# Varying a minibinder against a Bacteroidales nucleotidyl transferase domain protein

The target is a polymerase nucleotidyl transferase domain-containing protein from Bacteroidales.

Target sequence: METTQEIVDRLRAYKEKFADKYGIEQLGLFGSVARGEQDEKSDIDVIIKLRRPSCFTCFGIQEELRKLFHRKVDLITLHENMFHSFCQNLERDAIYI

Starting binder sequence: GRMTPEEARKELRRLAKINPEAGRLASEIRKKAIEEGDLSMEVYKLGVKLLKFLQEEMGISYQKAFSIVDTYLDAIEEEIN

Predicted complex (target, then binder):
Amino acid sequence: METTQEIVDRLRAYKEKFADKYGIEQLGLFGSVARGEQDEKSDIDVIIKLRRPSCFTCFGIQEELRKLFHRKVDLITLHENMFHSFCQNLERDAIYI
Amino acid sequence: GRMTPEEARKELRRLAKINPEAGRLASEIRKKAIEEGDLSMEVYKLGVKLLKFLQEEMGISYQKAFSIVDTYLDAIEEEIN
């Protein structure tokens, strides 16, 4: 099982290669992996903001990350209508790449 | 005005009497949050599901439905922290 830091390093490499292609403004890690509390069944929870929002692009990135990590990856887009408590928890826990 | 945690819980109980699925979704959100000890991505997704249910199946405006769910999630976070 990859460590949180190993996952961060691979996400950083991914962002460096593909940010311009997909218009990635922010990429981050959230959830149990970001807190250092993952187990073998944990999803990799990923936060993304695109310069030009696109569900098609988001699904593509999610599938690429699932193949990269050989694990379940859950991708969520940042937007202005997120629930207040969730935004606070992102600020507390998220590791932005 | 701004809804209190007590008002949000009361409103969800009222809505659950009208349509039990609203109650089931609200209970699922709370159970998952307590089980995990946090408002995870999964809890957030369940919140969105309840929001859409209130709008689409119960005809509640987006603004009111968002206020109910948003306040309910805040209340749960205070409960577990």

All structures here are predicted, and every change in binding is a computed judgement of those structures rather than a measurement.

Step 1. Problem: What do Lys45→Arg, Val69→Ile, Asp70→Ile and Leu73→Ser do to the starting binder? Solution: Predicted affinity decreases sharply. Originally, binder Lys45 forms a salt bridge with target Asp74, while the other three residues surround target Phe83. The variant cannot be placed reliably. Disturbed packing around that ring is plausible, but no single mutation can be blamed.

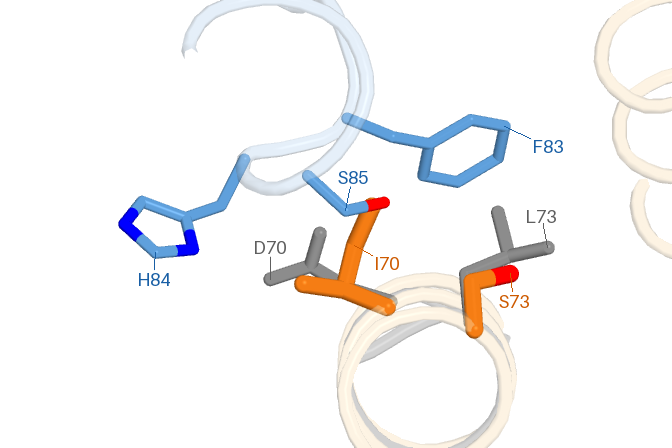
Asp70→Ile and Leu73→Ser are overlaid on the earlier pose, with old side chains gray, new ones orange, and target Phe83, His84 and Ser85 blue. Here and below, any dashes link polar atoms that lie close in one sampled model; the text goes by what most predictions agree on, which may be fewer bonds.

Step 2. Problem: How does Met41→Ala fare alone? Solution: It is predicted to be very harmful. The binder's methionine rests against target Asp45 and Ile76. With alanine there is no dependable binding arrangement, probably because a methyl group fills too little of that space.

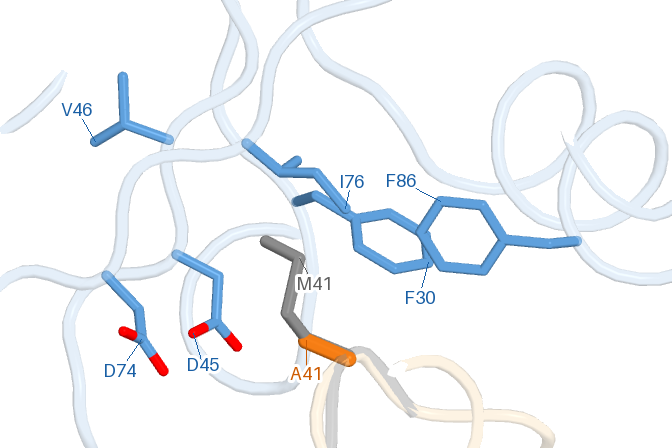
Met41→Ala is overlaid on the earlier pose, near target Phe30, Asp45 and Ile76.

Step 3. Problem: What about Asp38→Ala, Leu39→Tyr, Tyr44→Phe and Glu77→Asp? Solution: The modelled interaction gets much weaker. The mutations remove the charge that pairs with target Arg35 and Arg92, and the tyrosine hydroxyl available to target His79. Either loss could matter, but the new geometry is too uncertain to tell.

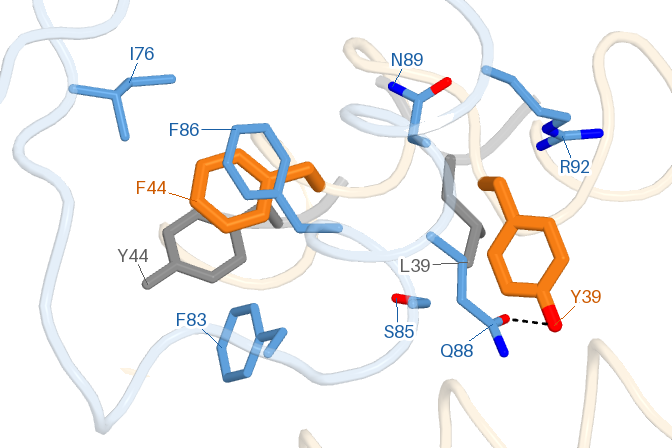
Tyr44→Phe and Leu39→Tyr appear with target Ile76, Phe83, Phe86 and Asn89.

Step 4. Problem: What happens with Glu77→Gln? Solution: Predicted affinity increases. The glutamate, in binder helix 4, only grazes target Ser85, Gln88, Asn89 and Arg92. Glutamine makes a hydrogen bond to that asparagine, perhaps because its amide can donate as well as accept. This variant becomes the working design.

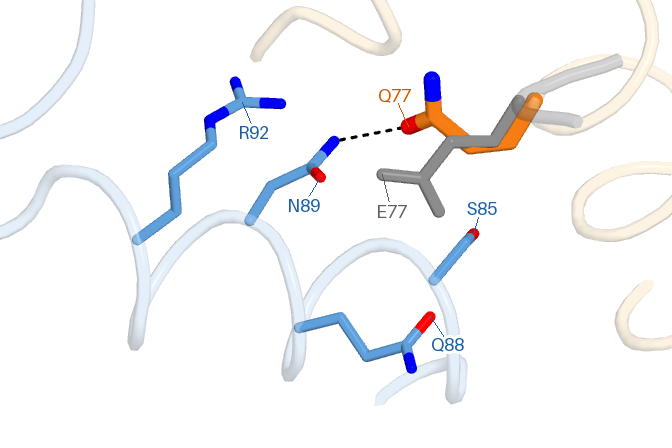
Glu77→Gln is shown beside target Ser85, Gln88, Asn89 and Arg92.

Step 5. Problem: How does the binder respond to Met41→Ile and Glu42→Lys in helix 3? Solution: The pair is predicted to be beneficial. Isoleucine keeps methionine's contacts with target Phe30, Asp45 and Ile76, trades target Phe86 for Val46 and Asp74, and hydrogen-bonds through its backbone to target Asp45. Binder Glu42 sits near the like charge of target Asp43, whereas lysine forms salt bridges with target Asp43 and Asp74. Packing and charge may both contribute, and both mutations are kept.

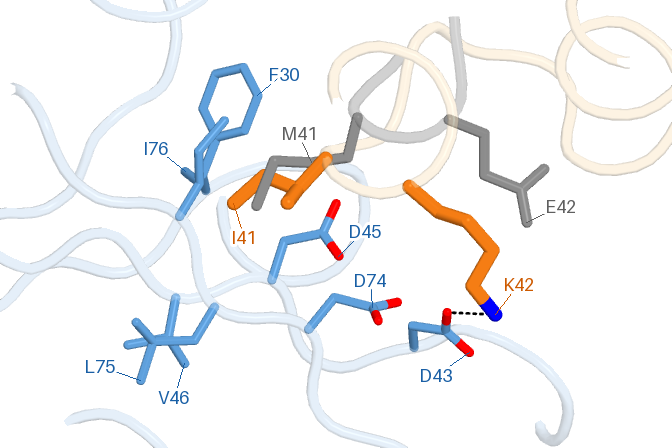
Met41→Ile and Glu42→Lys face target Asp43, Asp45, Val46, Asp74 and Ile76.

Step 6. Problem: What follows from Leu39→His, Tyr44→Ile, Phe66→Tyr and Asp70→Gln? Solution: They are expected to reduce affinity greatly. In the working design, binder Tyr44 now lies against target Ser85 and Phe86, while binder Phe66 and Asp70 touch target Phe83. Changing so much around these rings may spoil the fit, though the variant has no trustworthy placement to confirm it.

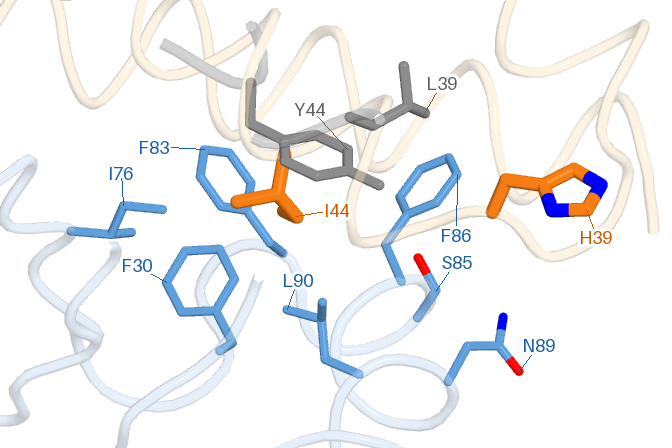
Tyr44→Ile and Leu39→His are drawn with target Phe83, Ser85, Phe86 and Asn89.

Step 7. Problem: What is the effect of Ile41→Leu with Lys45→Tyr? Solution: The combination is predicted to be strongly deleterious. Tyrosine preserves lysine's hydrogen bond to the backbone of target Leu75. Leucine, however, loses the contact with target Val46 and the backbone bond to target Asp45, and binder Lys42 stops pairing with target Asp74. Isoleucine's branching may suit this site better, although the mutations are not tested separately.

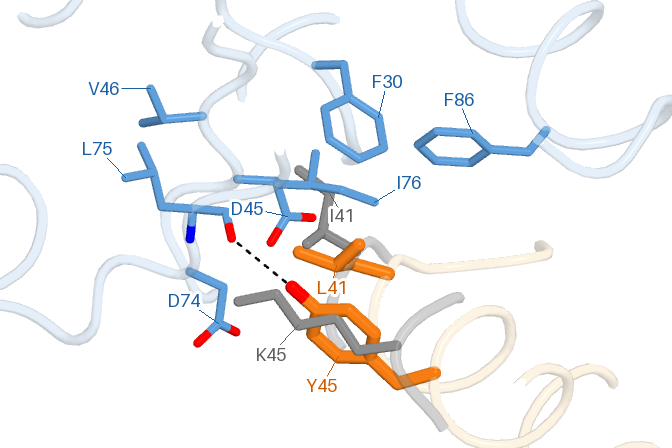
Ile41→Leu and Lys45→Tyr sit beside target Asp45, Val46, Asp74 and Leu75.

Step 8. Problem: Where do Asp38→Ser, Tyr44→Glu, Leu73→Val and Asp74→Glu take the binder? Solution: The modelled interaction gets stronger. Binder Glu44 lies against target Ile76, Phe83 and Phe86 and hydrogen-bonds to the backbone of target Phe83, whose contacts now include binder Leu51. Meanwhile, the salt bridge to target Arg35 disappears along with several hydrogen bonds, and binder Val73 and Glu74 only brush target Ser85. The contacts do not fully explain the gain. All four mutations enter the working design.

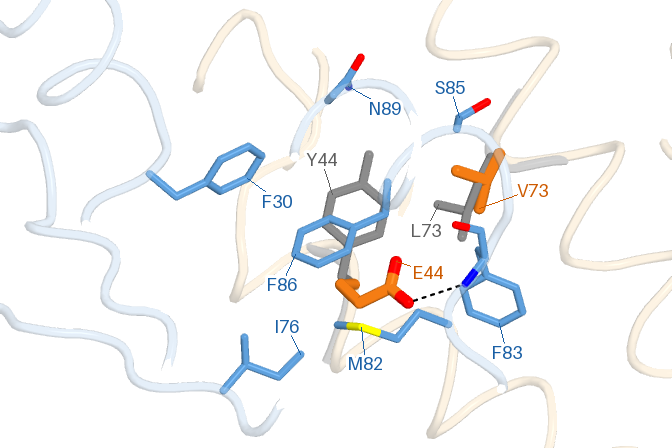
Tyr44→Glu and Leu73→Val are shown with target Ile76, Phe83, Ser85 and Phe86.

Step 9. Problem: What comes of Ile41→Trp and Tyr62→Asn? Solution: Predicted affinity drops steeply. Binder Tyr62 hardly reaches target Asn81, whereas binder Ile41 is closely surrounded. An oversized tryptophan is therefore the likelier cause, but no reliable complex emerges to show it.

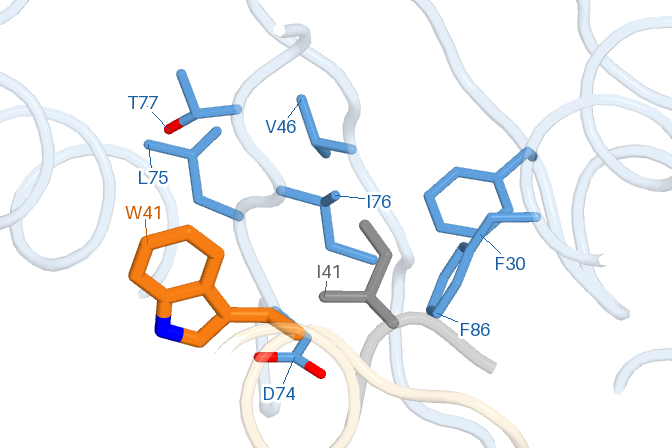
Ile41→Trp appears among target Phe30, Val46, Ile76 and Phe86.

Step 10. Problem: How do Ser40→Phe, Glu44→Gln, Val48→Ile and Asp70→Tyr perform? Solution: This set is predicted to be highly harmful. Binder Glu44 and Asp70 bond to the target backbone at Phe83 and His84, while binder Ser40 and Val48 make only glancing contact. Added bulk could crowd the interface, though the variant's position is unresolved.

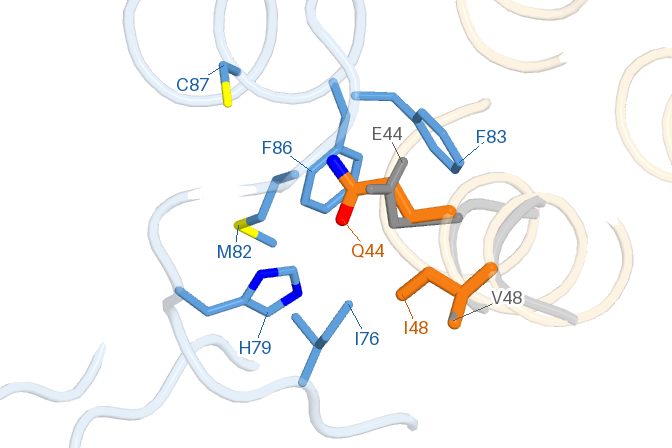
Glu44→Gln and Val48→Ile are superimposed on the earlier pose, by target Met82, Phe83 and Phe86.

Step 11. Problem: What does Ile41→Ala do by itself? Solution: It makes the modelled interaction far weaker. Alanine touches target Phe30, Asp45, Asp74 and Ile76, but loses target Val46, Leu75 and Phe86 and the backbone bond to target Asp45. New polar contacts from binder Lys45 to target Gln62 and Asp74 do not compensate. As in step 2, alanine seems too small.

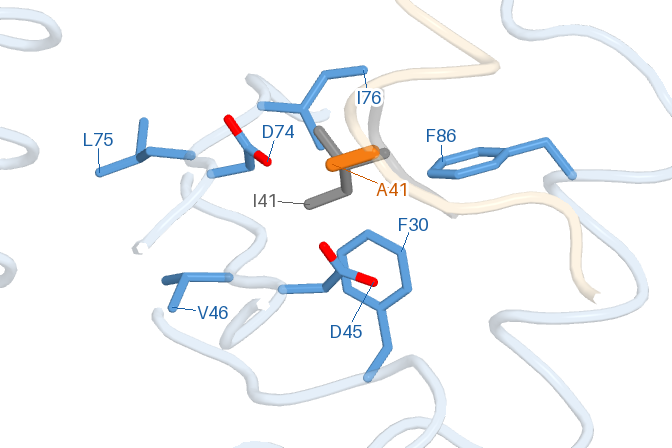
Ile41→Ala is drawn with target Asp45, Val46, Leu75, Ile76 and Phe86.

Step 12. Problem: What if Ser40→Lys, Glu44→Phe, Val48→Trp and Gln77→Ile come together? Solution: A large decrease in affinity is predicted. The new side chains cannot reproduce the hydrogen bonds from binder Glu44 and Gln77 to target Phe83 and Asn89. Without a credible bound structure, that remains only one possible cause.

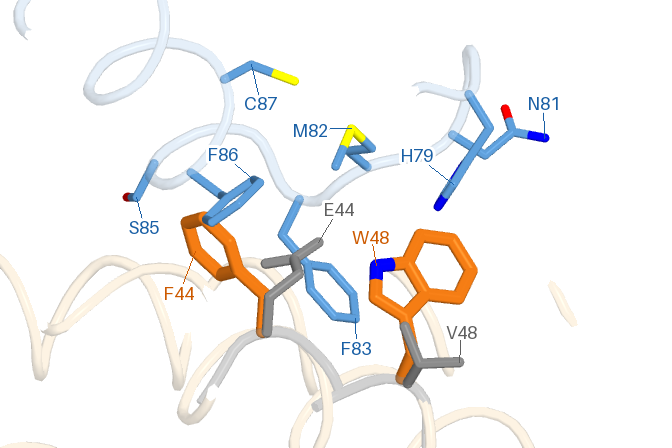
Glu44→Phe and Val48→Trp are laid over the earlier pose, near target His79, Met82 and Phe83.

Step 13. Problem: What results from Glu44→Gln, Lys45→Tyr, Val69→Ser and Asp70→Gly? Solution: They are expected to reduce affinity severely. Binder Lys45 contacts target Leu75 and Ile76, and the other three press against target Phe83. Serine and glycine offer less packing surface and may loosen helix 4, but the new contacts cannot be established.

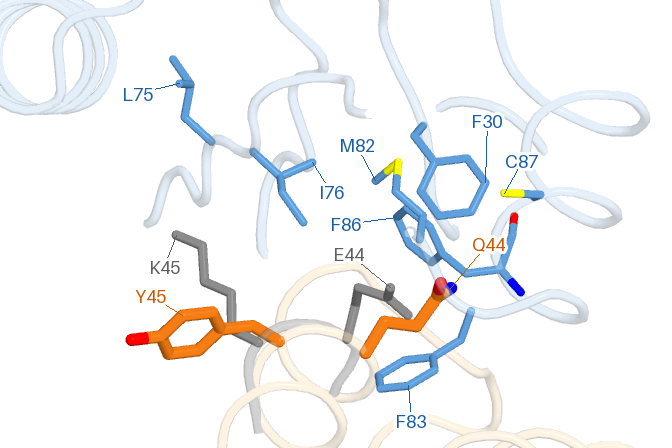
Glu44→Gln and Lys45→Tyr are placed on the earlier pose, beside target Leu75, Ile76 and Phe83.

Step 14. Problem: What happens when Ser38→Asp and Glu44→Tyr restore two starting residues? Solution: Predicted affinity decreases. The salt bridge to target Arg35 returns, and tyrosine reaches target His79 and Met82. However, glutamate's bond to the backbone of target Phe83 is gone, as is binder Leu51's packing on that residue. These losses may outweigh the gains.

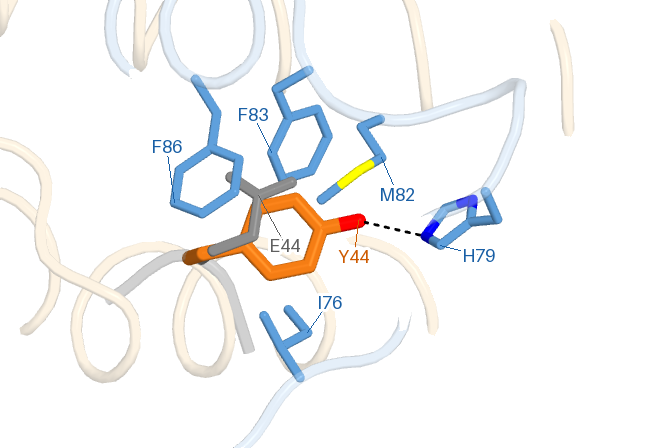
Glu44→Tyr is shown among target Ile76, His79, Met82, Phe83 and Phe86.

Step 15. Problem: How does Ile41→Phe fare alongside Glu44→Tyr? Solution: The pair is predicted to be very deleterious. Both outgoing residues touch target Ile76 and Phe86, and the variant finds no convincing placement. Tyrosine also features in the milder loss of step 14, which suggests an extra cost for a ring at binder position 41.

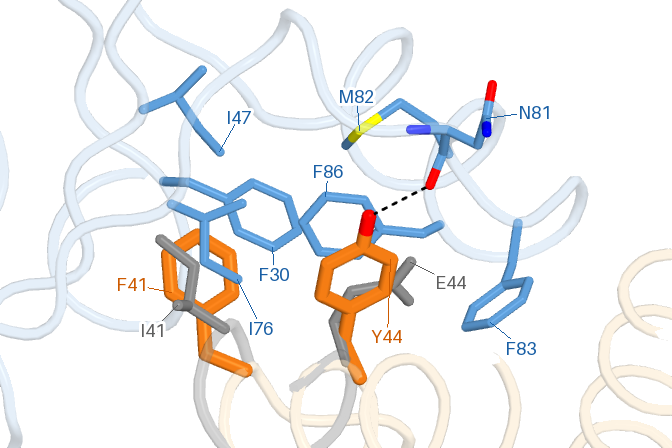
Ile41→Phe and Glu44→Tyr appear with target Phe30, Ile76, Phe83 and Phe86.

Step 16. Problem: What does Ser40→Met do in the loop before binder helix 3? Solution: The modelled interaction becomes much weaker. Serine lightly touches target Asp45 and Phe86, and methionine adds only faint contacts with target Phe30, Gly31 and Ser32. Next door, binder Ile41 loses its backbone bond to target Asp45 and its packing on target Val46. The longer side chain apparently shifts its neighbour.

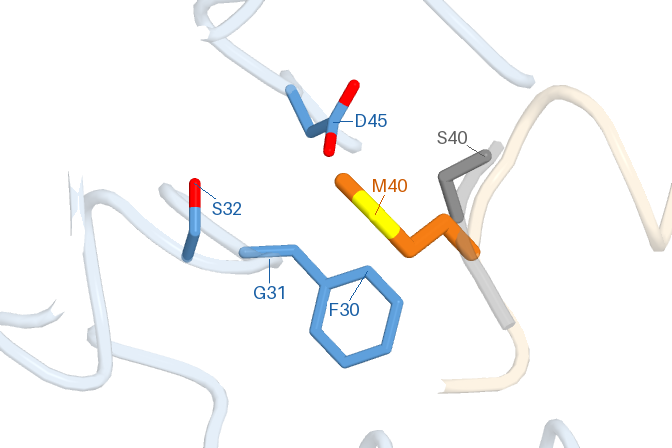
Ser40→Met is drawn near target Phe30, Gly31, Ser32 and Asp45.

The best design overall is the working design from step 8, which also carries the mutations of steps 4 and 5. Its predicted binding is far stronger than the starting binder's, and its interface is modelled with confidence.

Final binder sequence: GRMTPEEARKELRRLAKINPEAGRLASEIRKKAIEEGSLSIKVEKLGVKLLKFLQEEMGISYQKAFSIVDTYVEAIQEEIN

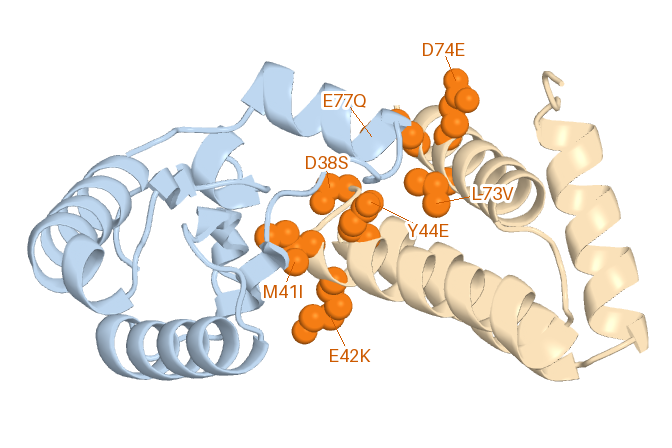
The final complex has the target in pale blue and the binder in pale orange, with side chains that differ from the start as orange spheres.

So what does this target want from a binder? The predictions favor isoleucine at binder position 41, packed against the target strands bearing Asp45, Val46 and Ile76. Beside it they favor Lys42, which complements target Asp43 and Asp74, and Lys45, which reaches the backbone of target Leu75. Around target Phe83, they favor hydrophobic cover from binder Leu51, Phe66 and Val69, with binder Glu44 and Asp70 hydrogen-bonding to the target backbone. Binder position 77 suits an amide that can bond to target Asn89.

The clearest things the predictions argue against are alanine at binder position 41 and methionine in place of the small binder Ser40. Leucine or aromatic rings at binder position 41 also look unfavorable, as does replacing binder Asp70, though that evidence comes only from combined mutations.